# Designing an antibody Fv against pantoate–beta-alanine ligase

The target is pantoate–beta-alanine ligase, an enzyme of pantothenate biosynthesis, from an unclassified member of the Verrucomicrobiota. The site spans a helix, the neighbouring beta strands and their loops, mixing charged side chains with hydrophobic patches.

Target sequence: MVLHKALLAAANASEKSARDIVDLARKMIGAAPLAQIDYVELVDAETLQPVEMVRPNSLLALAVFFGKTRLIDNILLA

Starting Fv: VH: QVQLQQPGAELVKPGASVRLSCKASGYSFYNDYIYWVRQRPGQGLQSIGGITFYDGKINFNERFKTKATLTVDKSSSIAYLQLNSLTSEDSAVYYCTRRRFGISDRGFAYWGQGTLVTVSA VL: DIQMTQTTSSLSASLGDRVTISCRASQDISNGLNWYQQKPDGTVKLLIYYTSKLYSGVSSRFSGSGSGTDYSLTIKNLEQEDIATYFCQQSEGIIKTFGGGTKLEIK

Computed backbone of the complex, before any changes:
Amino acid sequence: MVLHKALLAAANASEKSARDIVDLARKMIGAAPLAQIDYVELVDAETLQPVEMVRPNSLLALAVFFGKTRLIDNILLA
Amino acid sequence: QVQLQQPGAELVKPGASVRLSCKASGYSFYNDYIYWVRQRPGQGLQSIGGITFYDGKINFNERFKTKATLTVDKSSSIAYLQLNSLTSEDSAVYYCTRRRFGISDRGFAYWGQGTLVTVSA
Amino acid sequence: DIQMTQTTSSLSASLGDRVTISCRASQDISNGLNWYQQKPDGTVKLLIYYTSKLYSGVSSRFSGSGSGTDYSLTIKNLEQEDIATYFCQQSEGIIKTFGGGTKLEIK
């Protein structure tokens, strides 16, 4: 499933900035037919506030529409 | 202190186009959208769509796709709503509002003061 | 689009009263429901996000509840400054749609 693949790719990436990680995930999802991204976001897993750089306990979260169906997934980074 | 600045009013003729501006303070974040909301006289709020300064991606209400165009100028931090082929049905207040999408989302927390568009014969 | 319905378009109440404003979605919105206050001068403020979470700086006289398709805003101890129109808005769909609004007047 493309969402999970995008999360795994971001989790294995050496990028440290939220922008680069988010861009990677967006590129992978954007290749899927009918995908409409709702969001891709890197946050602190405890506060749910955005972070600009990967740090311990970072959560990458996403939501994507495929037609009318909204799918949500996330992965904890380091 | 003031986060979104809009001109107060625009007077336009039927058939013309108008481009409404929304000056945002601060830097764009990758999930920050400037959303546009229309309110006709005596009516409720109607979402038009949103655009991000980050990469220009648009979440657009399909019913407005021929009426409206959303753009941004990242260097000046201005979002634009262009309205085409104006009729009296387009007379309304047009708000811009700022929203971050994602699990950090708090809804439309910051609003411009609105621009009153009057389409007069 | 997800349609949001506020069946009560206007409501009249007295100072000190408790009022409840209802909002119904055309489908399950999984608590993705926000409430806004629009003052007579056109100023719009966020009150409640994600069904029941009070936005920073908003009076605790406001509260939100609901689930699925049915949501409500409660205002207790009504004050003169509560004269406004109240809008619900869903954030589950791609297009973030508003209810038609409920105008609150103090008699």

All structures and outcomes here are computational predictions, and none has been tested experimentally. Binder residues carry H: or L: for the heavy or light chain, target residues have no prefix, and numbering is sequential along each chain.

At the start, H:Tyr30, H:Tyr54 and H:Asp55 meet the helix, while CDR-H3 lies against the strand around Glu41. The light chain adds salt bridges to Asp38 and Arg70. This design is the initial running best, and each variant is built on whichever design holds that place.

## 1. H:Tyr54 to Arg and H:Ser104 to Lys

This pair ranks worse than the start. In CDR-H2, H:Tyr54 hydrogen-bonds to Asp23 and the Arg19 backbone, and in CDR-H3, H:Ser104 bonds to Glu41. Positive charges near those acids look plausible, but the variant cannot be placed reliably, so neither mutation can be singled out.

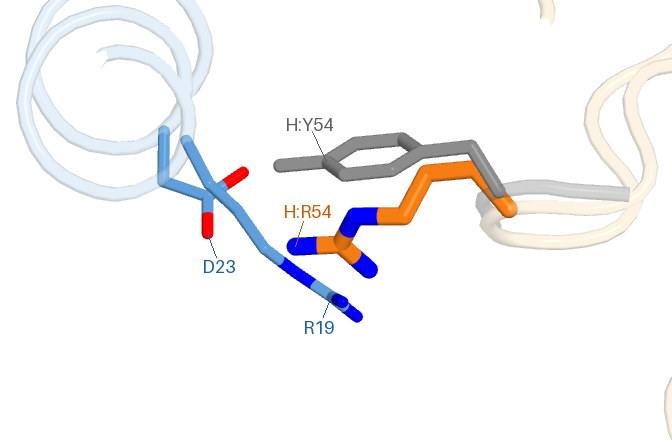
H:Tyr54 to Arg near Arg19 and Asp23, overlaid on the earlier pose, with the old side chain gray, the new one orange and target residues blue. These views use one predicted model apiece and draw its polar contacts as dashes; a bond that most other predictions lack is treated as absent in the text.

## 2. H:Gly102 to Met

Predicted binding is about the same, and the start remains the running best. This CDR-H3 glycine only grazes Tyr39 and Glu41, whereas methionine packs against both. H:Arg106 also comes near Arg70, and that repulsion may offset the added packing.

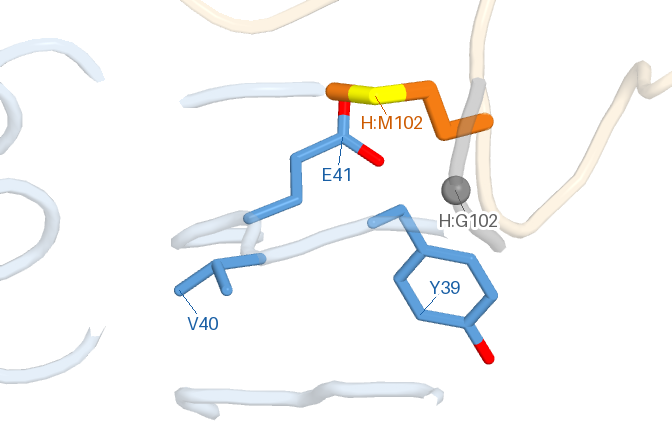
H:Gly102 to Met beside Tyr39, Val40 and Glu41.

## 3. H:Ser104 to Ile

Isoleucine ranks about level with serine and is not kept. The hydrogen bonds to Glu41 and the contact with Pro50 give way to packing against Leu48, apparently an even trade.

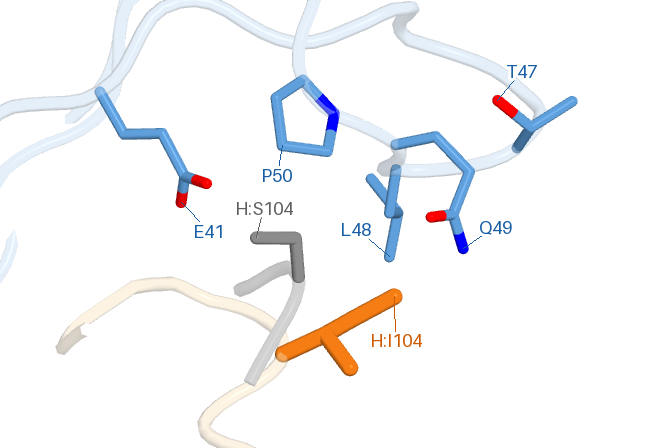
H:Ser104 to Ile with Glu41, Leu48 and Pro50.

## 4. H:Tyr30 to Ile, H:Ile103 to Val and L:Glu92 to Arg

Together these are predicted to diminish binding. H:Tyr30, in CDR-H1, rests against Ala18, Val22 and Glu41, H:Ile103 covers Val43 and Ala61, and L:Glu92, in CDR-L3, pairs with Arg70. Smaller side chains could loosen the packing, but without a dependable pose that effect cannot be separated from the charge reversal.

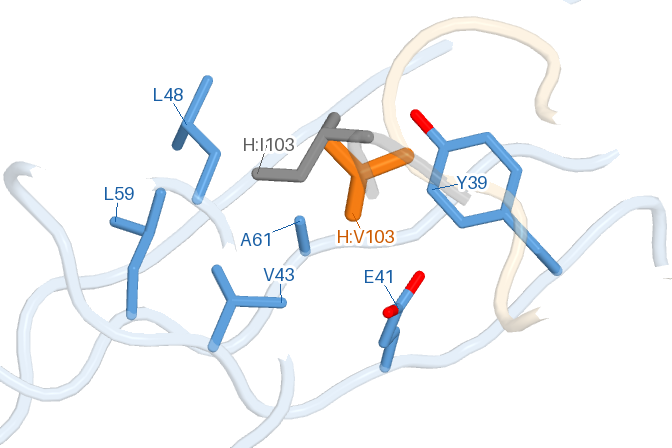
H:Ile103 to Val among Tyr39, Glu41, Val43 and Ala61.

## 5. H:Tyr54 to Met and H:Asp55 to Thr

This CDR-H2 variant is predicted to bind worse. It removes the ring lying against Arg19 and Asp23, along with the carboxylate that pairs with Arg26. Either loss could matter, and where the new side chains sit is uncertain.

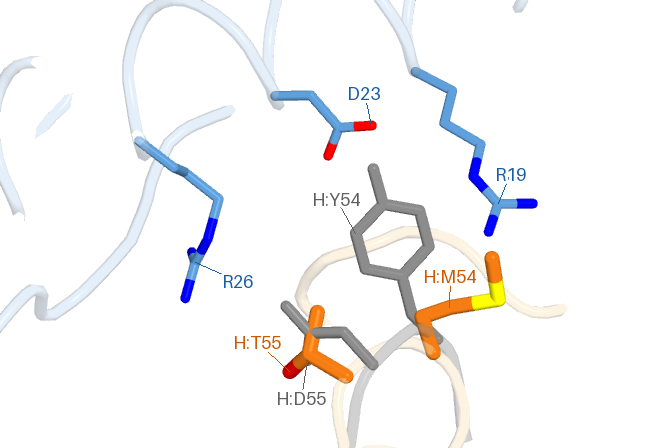
H:Tyr54 to Met and H:Asp55 to Thr near Arg19, Asp23 and Arg26.

## 6. H:Gly102 to Asp, H:Ile103 to Asn and L:Gly93 to Ala

The combination ranks worse, and no convincing pose emerges. Both glycines make only glancing contact beforehand. An aspartate near Glu41 and a polar amide over Val43 and Ala61 are each plausible liabilities, though neither is tested alone.

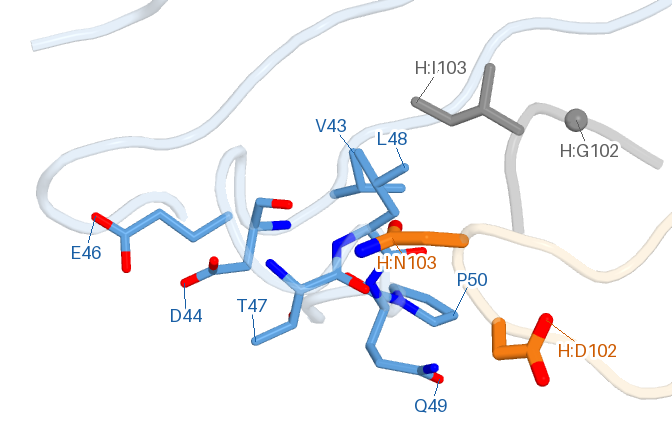
H:Ile103 to Asn and H:Gly102 to Asp, overlaid on the earlier pose near Val43, Leu48 and Pro50.

## 7. H:Asn31 to Asp

This mutation is predicted to boost binding, and the variant becomes the running best. The CDR-H1 asparagine just brushes Val40 and Glu41, while the aspartate hydrogen-bonds to Arg26 through its own backbone. The negative charge may help settle the loop beside that arginine, although no salt bridge appears between them.

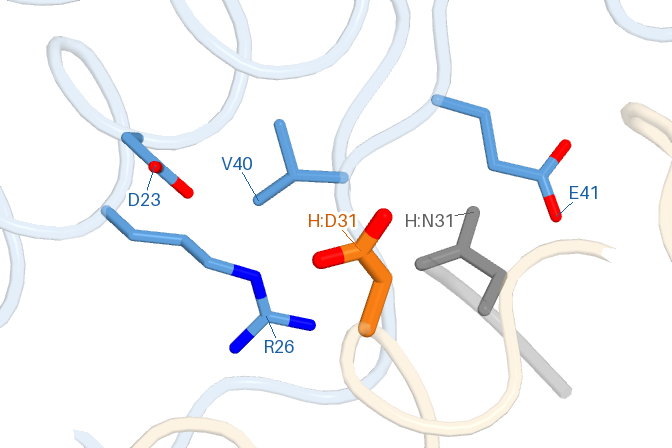
H:Asn31 to Asp with Asp23, Arg26, Val40 and Glu41.

## 8. H:Tyr54 to Phe and L:Glu92 to Arg

The pair ranks better, and both mutations are carried forward. By now H:Tyr54 packs against Asp23 and Arg26 without hydrogen bonding, so its hydroxyl looks dispensable. Phenylalanine keeps that packing and reaches Lys27, and elsewhere H:Tyr27 bonds to Glu52. L:Arg92 replaces a salt bridge to Arg70 with a like-charge approach, so the heavy-chain gains may be outweighing a light-chain cost.

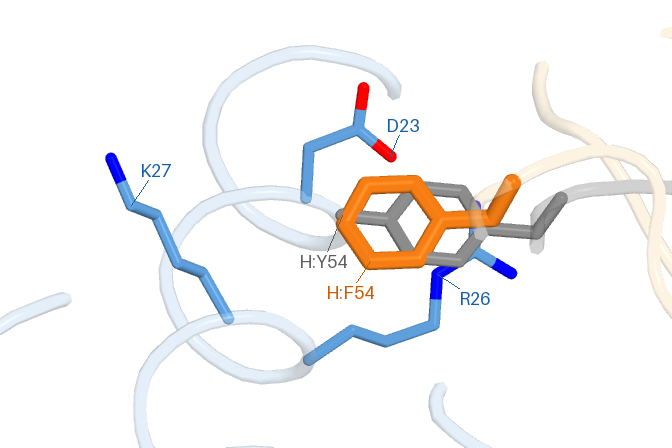
H:Tyr54 to Phe beside Asp23, Arg26 and Lys27.

## 9. H:Arg99 to Tyr, H:Phe101 to Met and L:Lys96 to Ser

This variant is predicted to bind far worse. In the running best, H:Arg99 of CDR-H3 and L:Lys96 of CDR-L3 both form salt bridges with Asp38, and H:Phe101 lies against Pro50. Stripping Asp38 of its positive partners is a likely cause, but there is no trustworthy pose to confirm it.

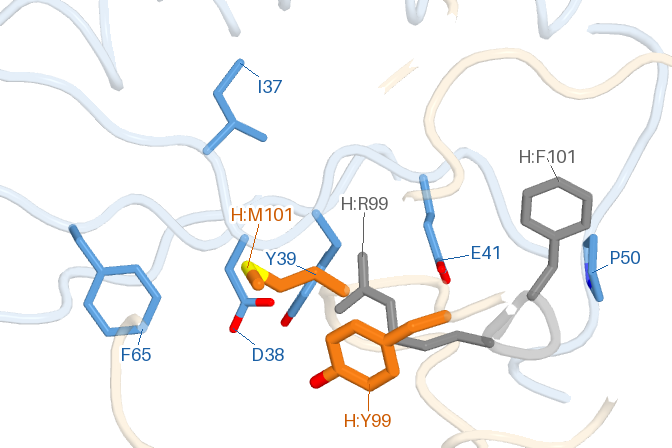
H:Phe101 to Met and H:Arg99 to Tyr, overlaid on the earlier pose near Asp38, Tyr39 and Pro50.

## 10. H:Tyr30 to Thr

Threonine here is predicted to diminish binding. The tyrosine spans Ala18, Arg19, Val22 and Glu41 and hydrogen-bonds to the Leu42 backbone, while threonine retains only Val22. It seems too short to bridge helix and strand, and new packing of H:Tyr33 against Ile37 does not make up the difference.

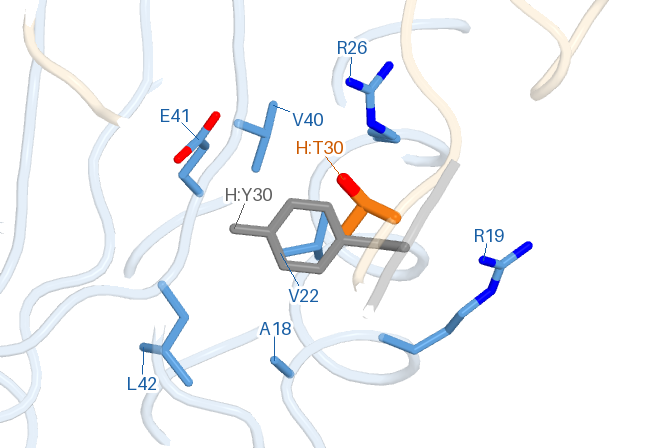
H:Tyr30 to Thr with Ala18, Arg19, Val22, Glu41 and Leu42.

## 11. H:Tyr30 to Thr and L:Arg92 to Met

These two rank far worse than the running best. H:Thr30 now has no persistent contact, and L:Met92 removes the positive charge near Arg70 but only skims that residue and Phe65. Comparison with variant 10 suggests that methionine adds a cost in this background, for reasons its own contacts do not reveal.

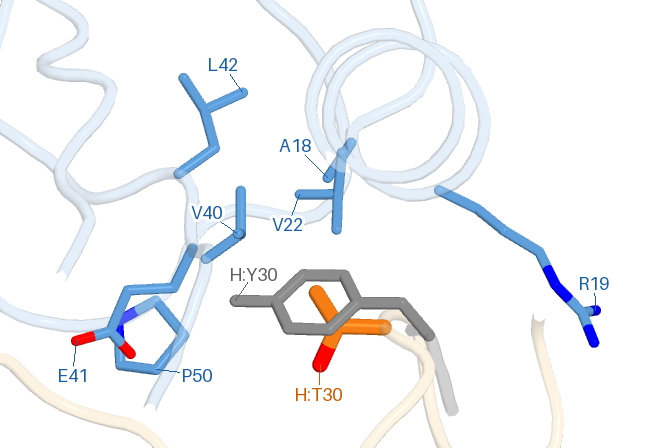
H:Tyr30 to Thr near Ala18, Val22, Leu42 and Pro50.

## 12. H:Ser104 to Leu, L:Gly32 to Glu and L:Arg92 to Met

This trio is predicted to bind better and becomes the running best. Neither H:Ser104 nor L:Gly32 holds a stable contact beforehand. H:Leu104 now packs against Leu48, and L:Glu32, in CDR-L1, forms a salt bridge with Arg70, though it also sits near the like-charged Asp38. With L:Arg92 gone, the charges around Arg70 look better matched.

The pose also shifts. H:Lys57 bonds to the backbone of Ala32 and Ala35, and the H:Ile58 backbone to Gln36, while CDR-H1 gives up contacts from Pro50 to Glu52. No single mutation can take the credit.

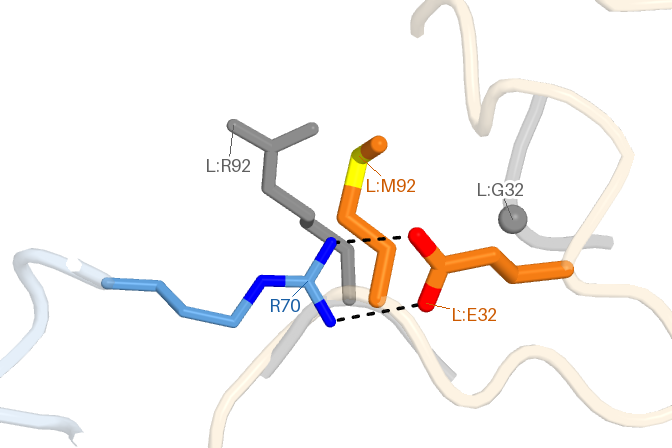
L:Arg92 to Met and L:Gly32 to Glu around Arg70.

## 13. L:Gly93 to Thr

The ranking is essentially unchanged, so glycine stays. Either residue at this CDR-L3 position makes only marginal contact with Phe65, and added packing of L:Ile94 against Gln36 brings no evident benefit.

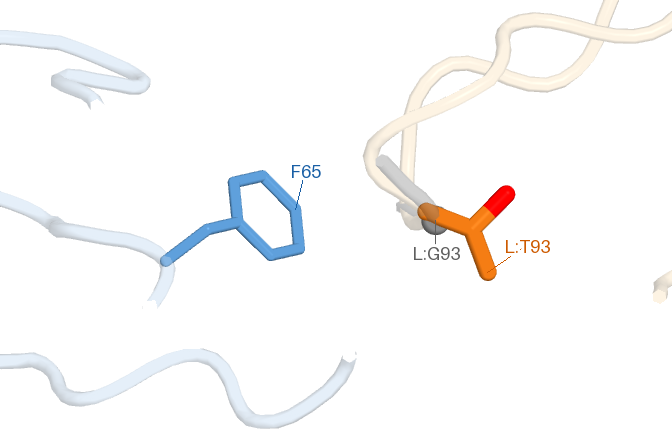
L:Gly93 to Thr beside Phe65.

## 14. H:Phe101 to Val

The valine variant is predicted to bind about as well, and is not adopted. In the current pose, phenylalanine packs against Tyr39 and makes a main-chain hydrogen bond with Val40, whereas valine merely grazes Glu41. Either the ring contributes little, or a new salt bridge between L:Asp1 and Lys68 compensates.

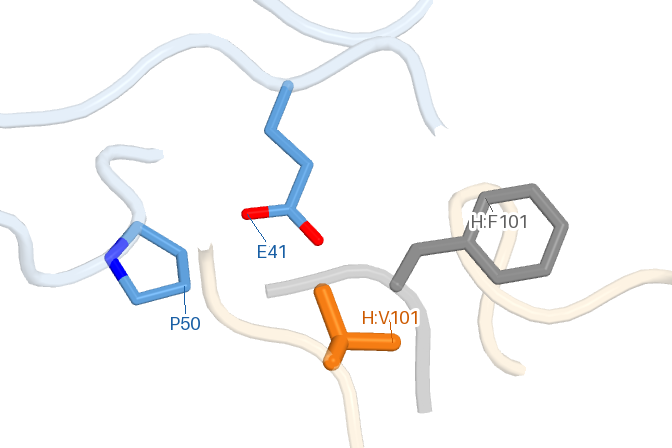
H:Phe101 to Val near Glu41 and Pro50, with the old binder overlaid on the new pose.

## 15. H:Lys57 to Tyr and H:Gly102 to Val

These mutations are predicted to diminish binding greatly. The CDR-H2 lysine bonds to the backbone of Gly30, Ala32 and Ala35, where the helix runs into a loop. Tyrosine bonds further along, from Ala35 to Ile37, and the H:Val102 backbone bonds to Glu41. The pose shifts, parting H:Ile58 from Gln36 and H:Ile103 from Tyr39. Since methionine is tolerated at H:102 in variant 2, losing the lysine is a reasonable suspect, though a branched valine could also strain CDR-H3.

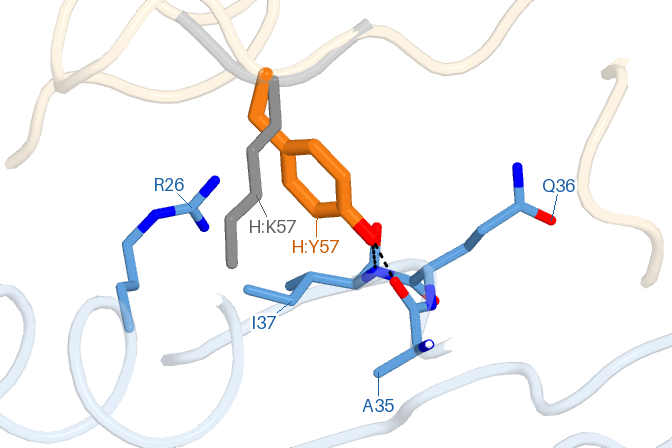
H:Lys57 to Tyr near Arg26, Ala35, Gln36 and Ile37, with the old binder overlaid on the new pose.

## 16. H:Asn59 to Ser

Serine leaves predicted binding about where it is, and asparagine is retained. Both sit at the fringe of Gln36 in this pose. The neighbouring H:Lys57 gains packing against Ala35, and H:Ile103 against Glu41, without a clear effect.

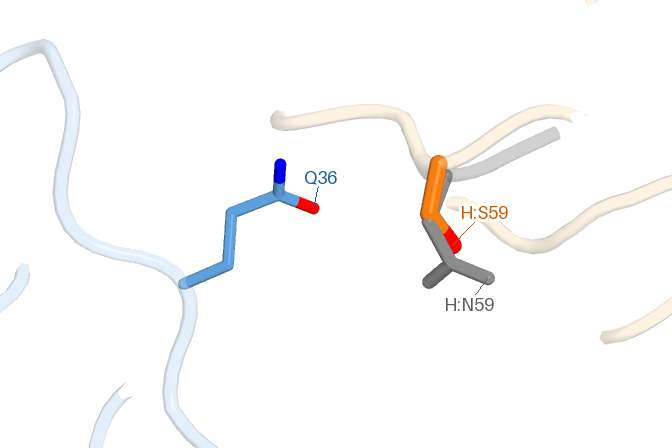
H:Asn59 to Ser beside Gln36.

## 17. H:Arg99 to Phe and H:Leu104 to Ile

This variant ranks far worse. Phenylalanine loses the arginine's hold on both the side chain and backbone of Asp38, and the salt bridge from L:Lys96 disappears too. H:Ile104 also fails to keep the Leu48 contact. Isoleucine there is neutral in variant 3, albeit in another background, so the lost Asp38 network is the likelier cause.

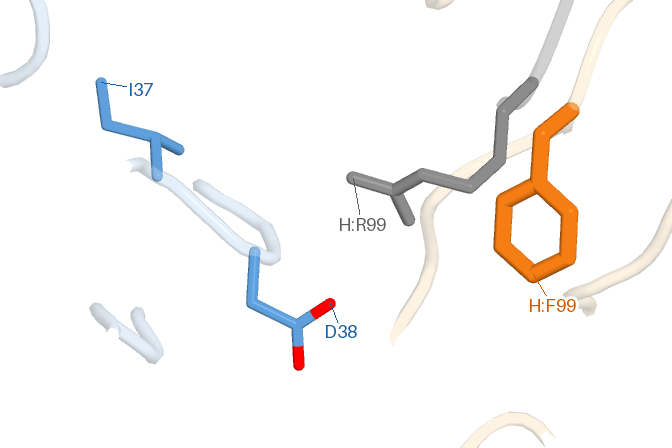
H:Arg99 to Phe beside Ile37 and Asp38.

## 18. H:Tyr33 to Asn and H:Ile58 to Thr

The pair is predicted to boost binding, and both are kept. In CDR-H1, tyrosine bonds to the Ile37 backbone, while asparagine engages the backbone of Asp38 as well. H:Thr58 preserves the main-chain bond to Gln36. Elsewhere, H:Tyr30 regains Leu42, H:Phe54 packs against Asp23, H:Phe101 meets Pro50, and L:Glu32 no longer crowds Asp38. The smaller residues may let the Fv seat more closely, but their contributions are not separated.

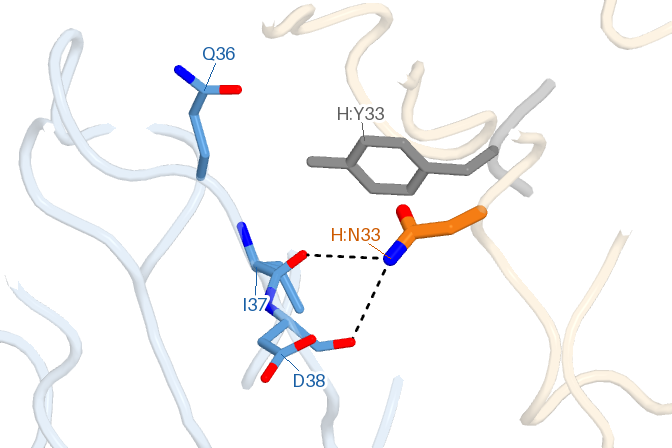
H:Tyr33 to Asn with Gln36, Ile37 and Asp38.

## The best design

Variant 18 is the overall best, ranking far better than the start with a confidently predicted interface.

Final Fv: VH: QVQLQQPGAELVKPGASVRLSCKASGYSFYDDNIYWVRQRPGQGLQSIGGITFFDGKTNFNERFKTKATLTVDKSSSIAYLQLNSLTSEDSAVYYCTRRRFGILDRGFAYWGQGTLVTVSA VL: DIQMTQTTSSLSASLGDRVTISCRASQDISNELNWYQQKPDGTVKLLIYYTSKLYSGVSSRFSGSGSGTDYSLTIKNLEQEDIATYFCQQSMGIIKTFGGGTKLEIK

It carries H:Asn31 to Asp, H:Tyr33 to Asn, H:Tyr54 to Phe, H:Ile58 to Thr, H:Ser104 to Leu, L:Gly32 to Glu and L:Glu92 to Met. Of these, H:Asp31, H:Leu104 and L:Met92 are not among the main contacts in the final model.

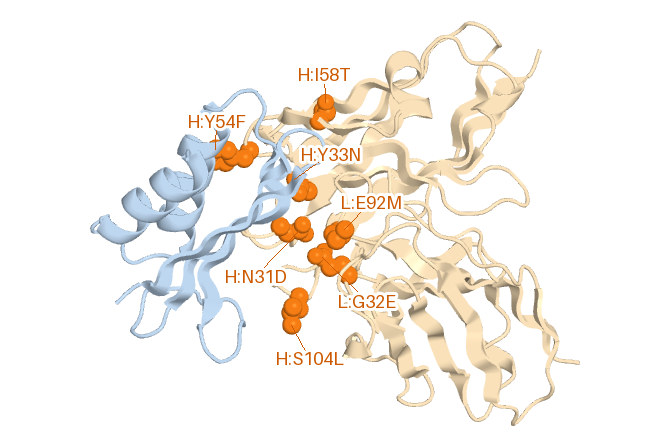
The final complex, with the target pale blue, the binder pale orange and side chains that differ from the start as orange spheres.

## What this target wants from a binder

The predictions favor positive side chains at Asp38, supplied by H:Arg99 and L:Lys96, and an acidic partner for Arg70, here L:Glu32. Evidence for the latter is weaker, because one improved variant gives up a salt bridge to Arg70.

Along the helix they favor aromatic rings: H:Tyr30 reaching from Val22 to the Leu42 backbone, and H:Phe54 lying across Asp23, Arg26 and Lys27. Aspartate at H:31 is the only improvement isolated by a single mutation. On the sheet, the hydrophobic H:Ile103 covers Tyr39, Val43 and Ala61. The target's exposed backbone from Gly30 to Asp38 appears to suit hydrogen-bond donors such as H:Lys57 and H:Asn33.

The predictions argue against shortening H:Tyr30 and, on evidence from combined mutations, against aromatic replacements for H:Arg99 or H:Lys57 and smaller or polar residues at H:103. The single mutations tried at H:59, H:101, H:102, H:104 and L:93 make little difference, so these positions appear to allow more freedom.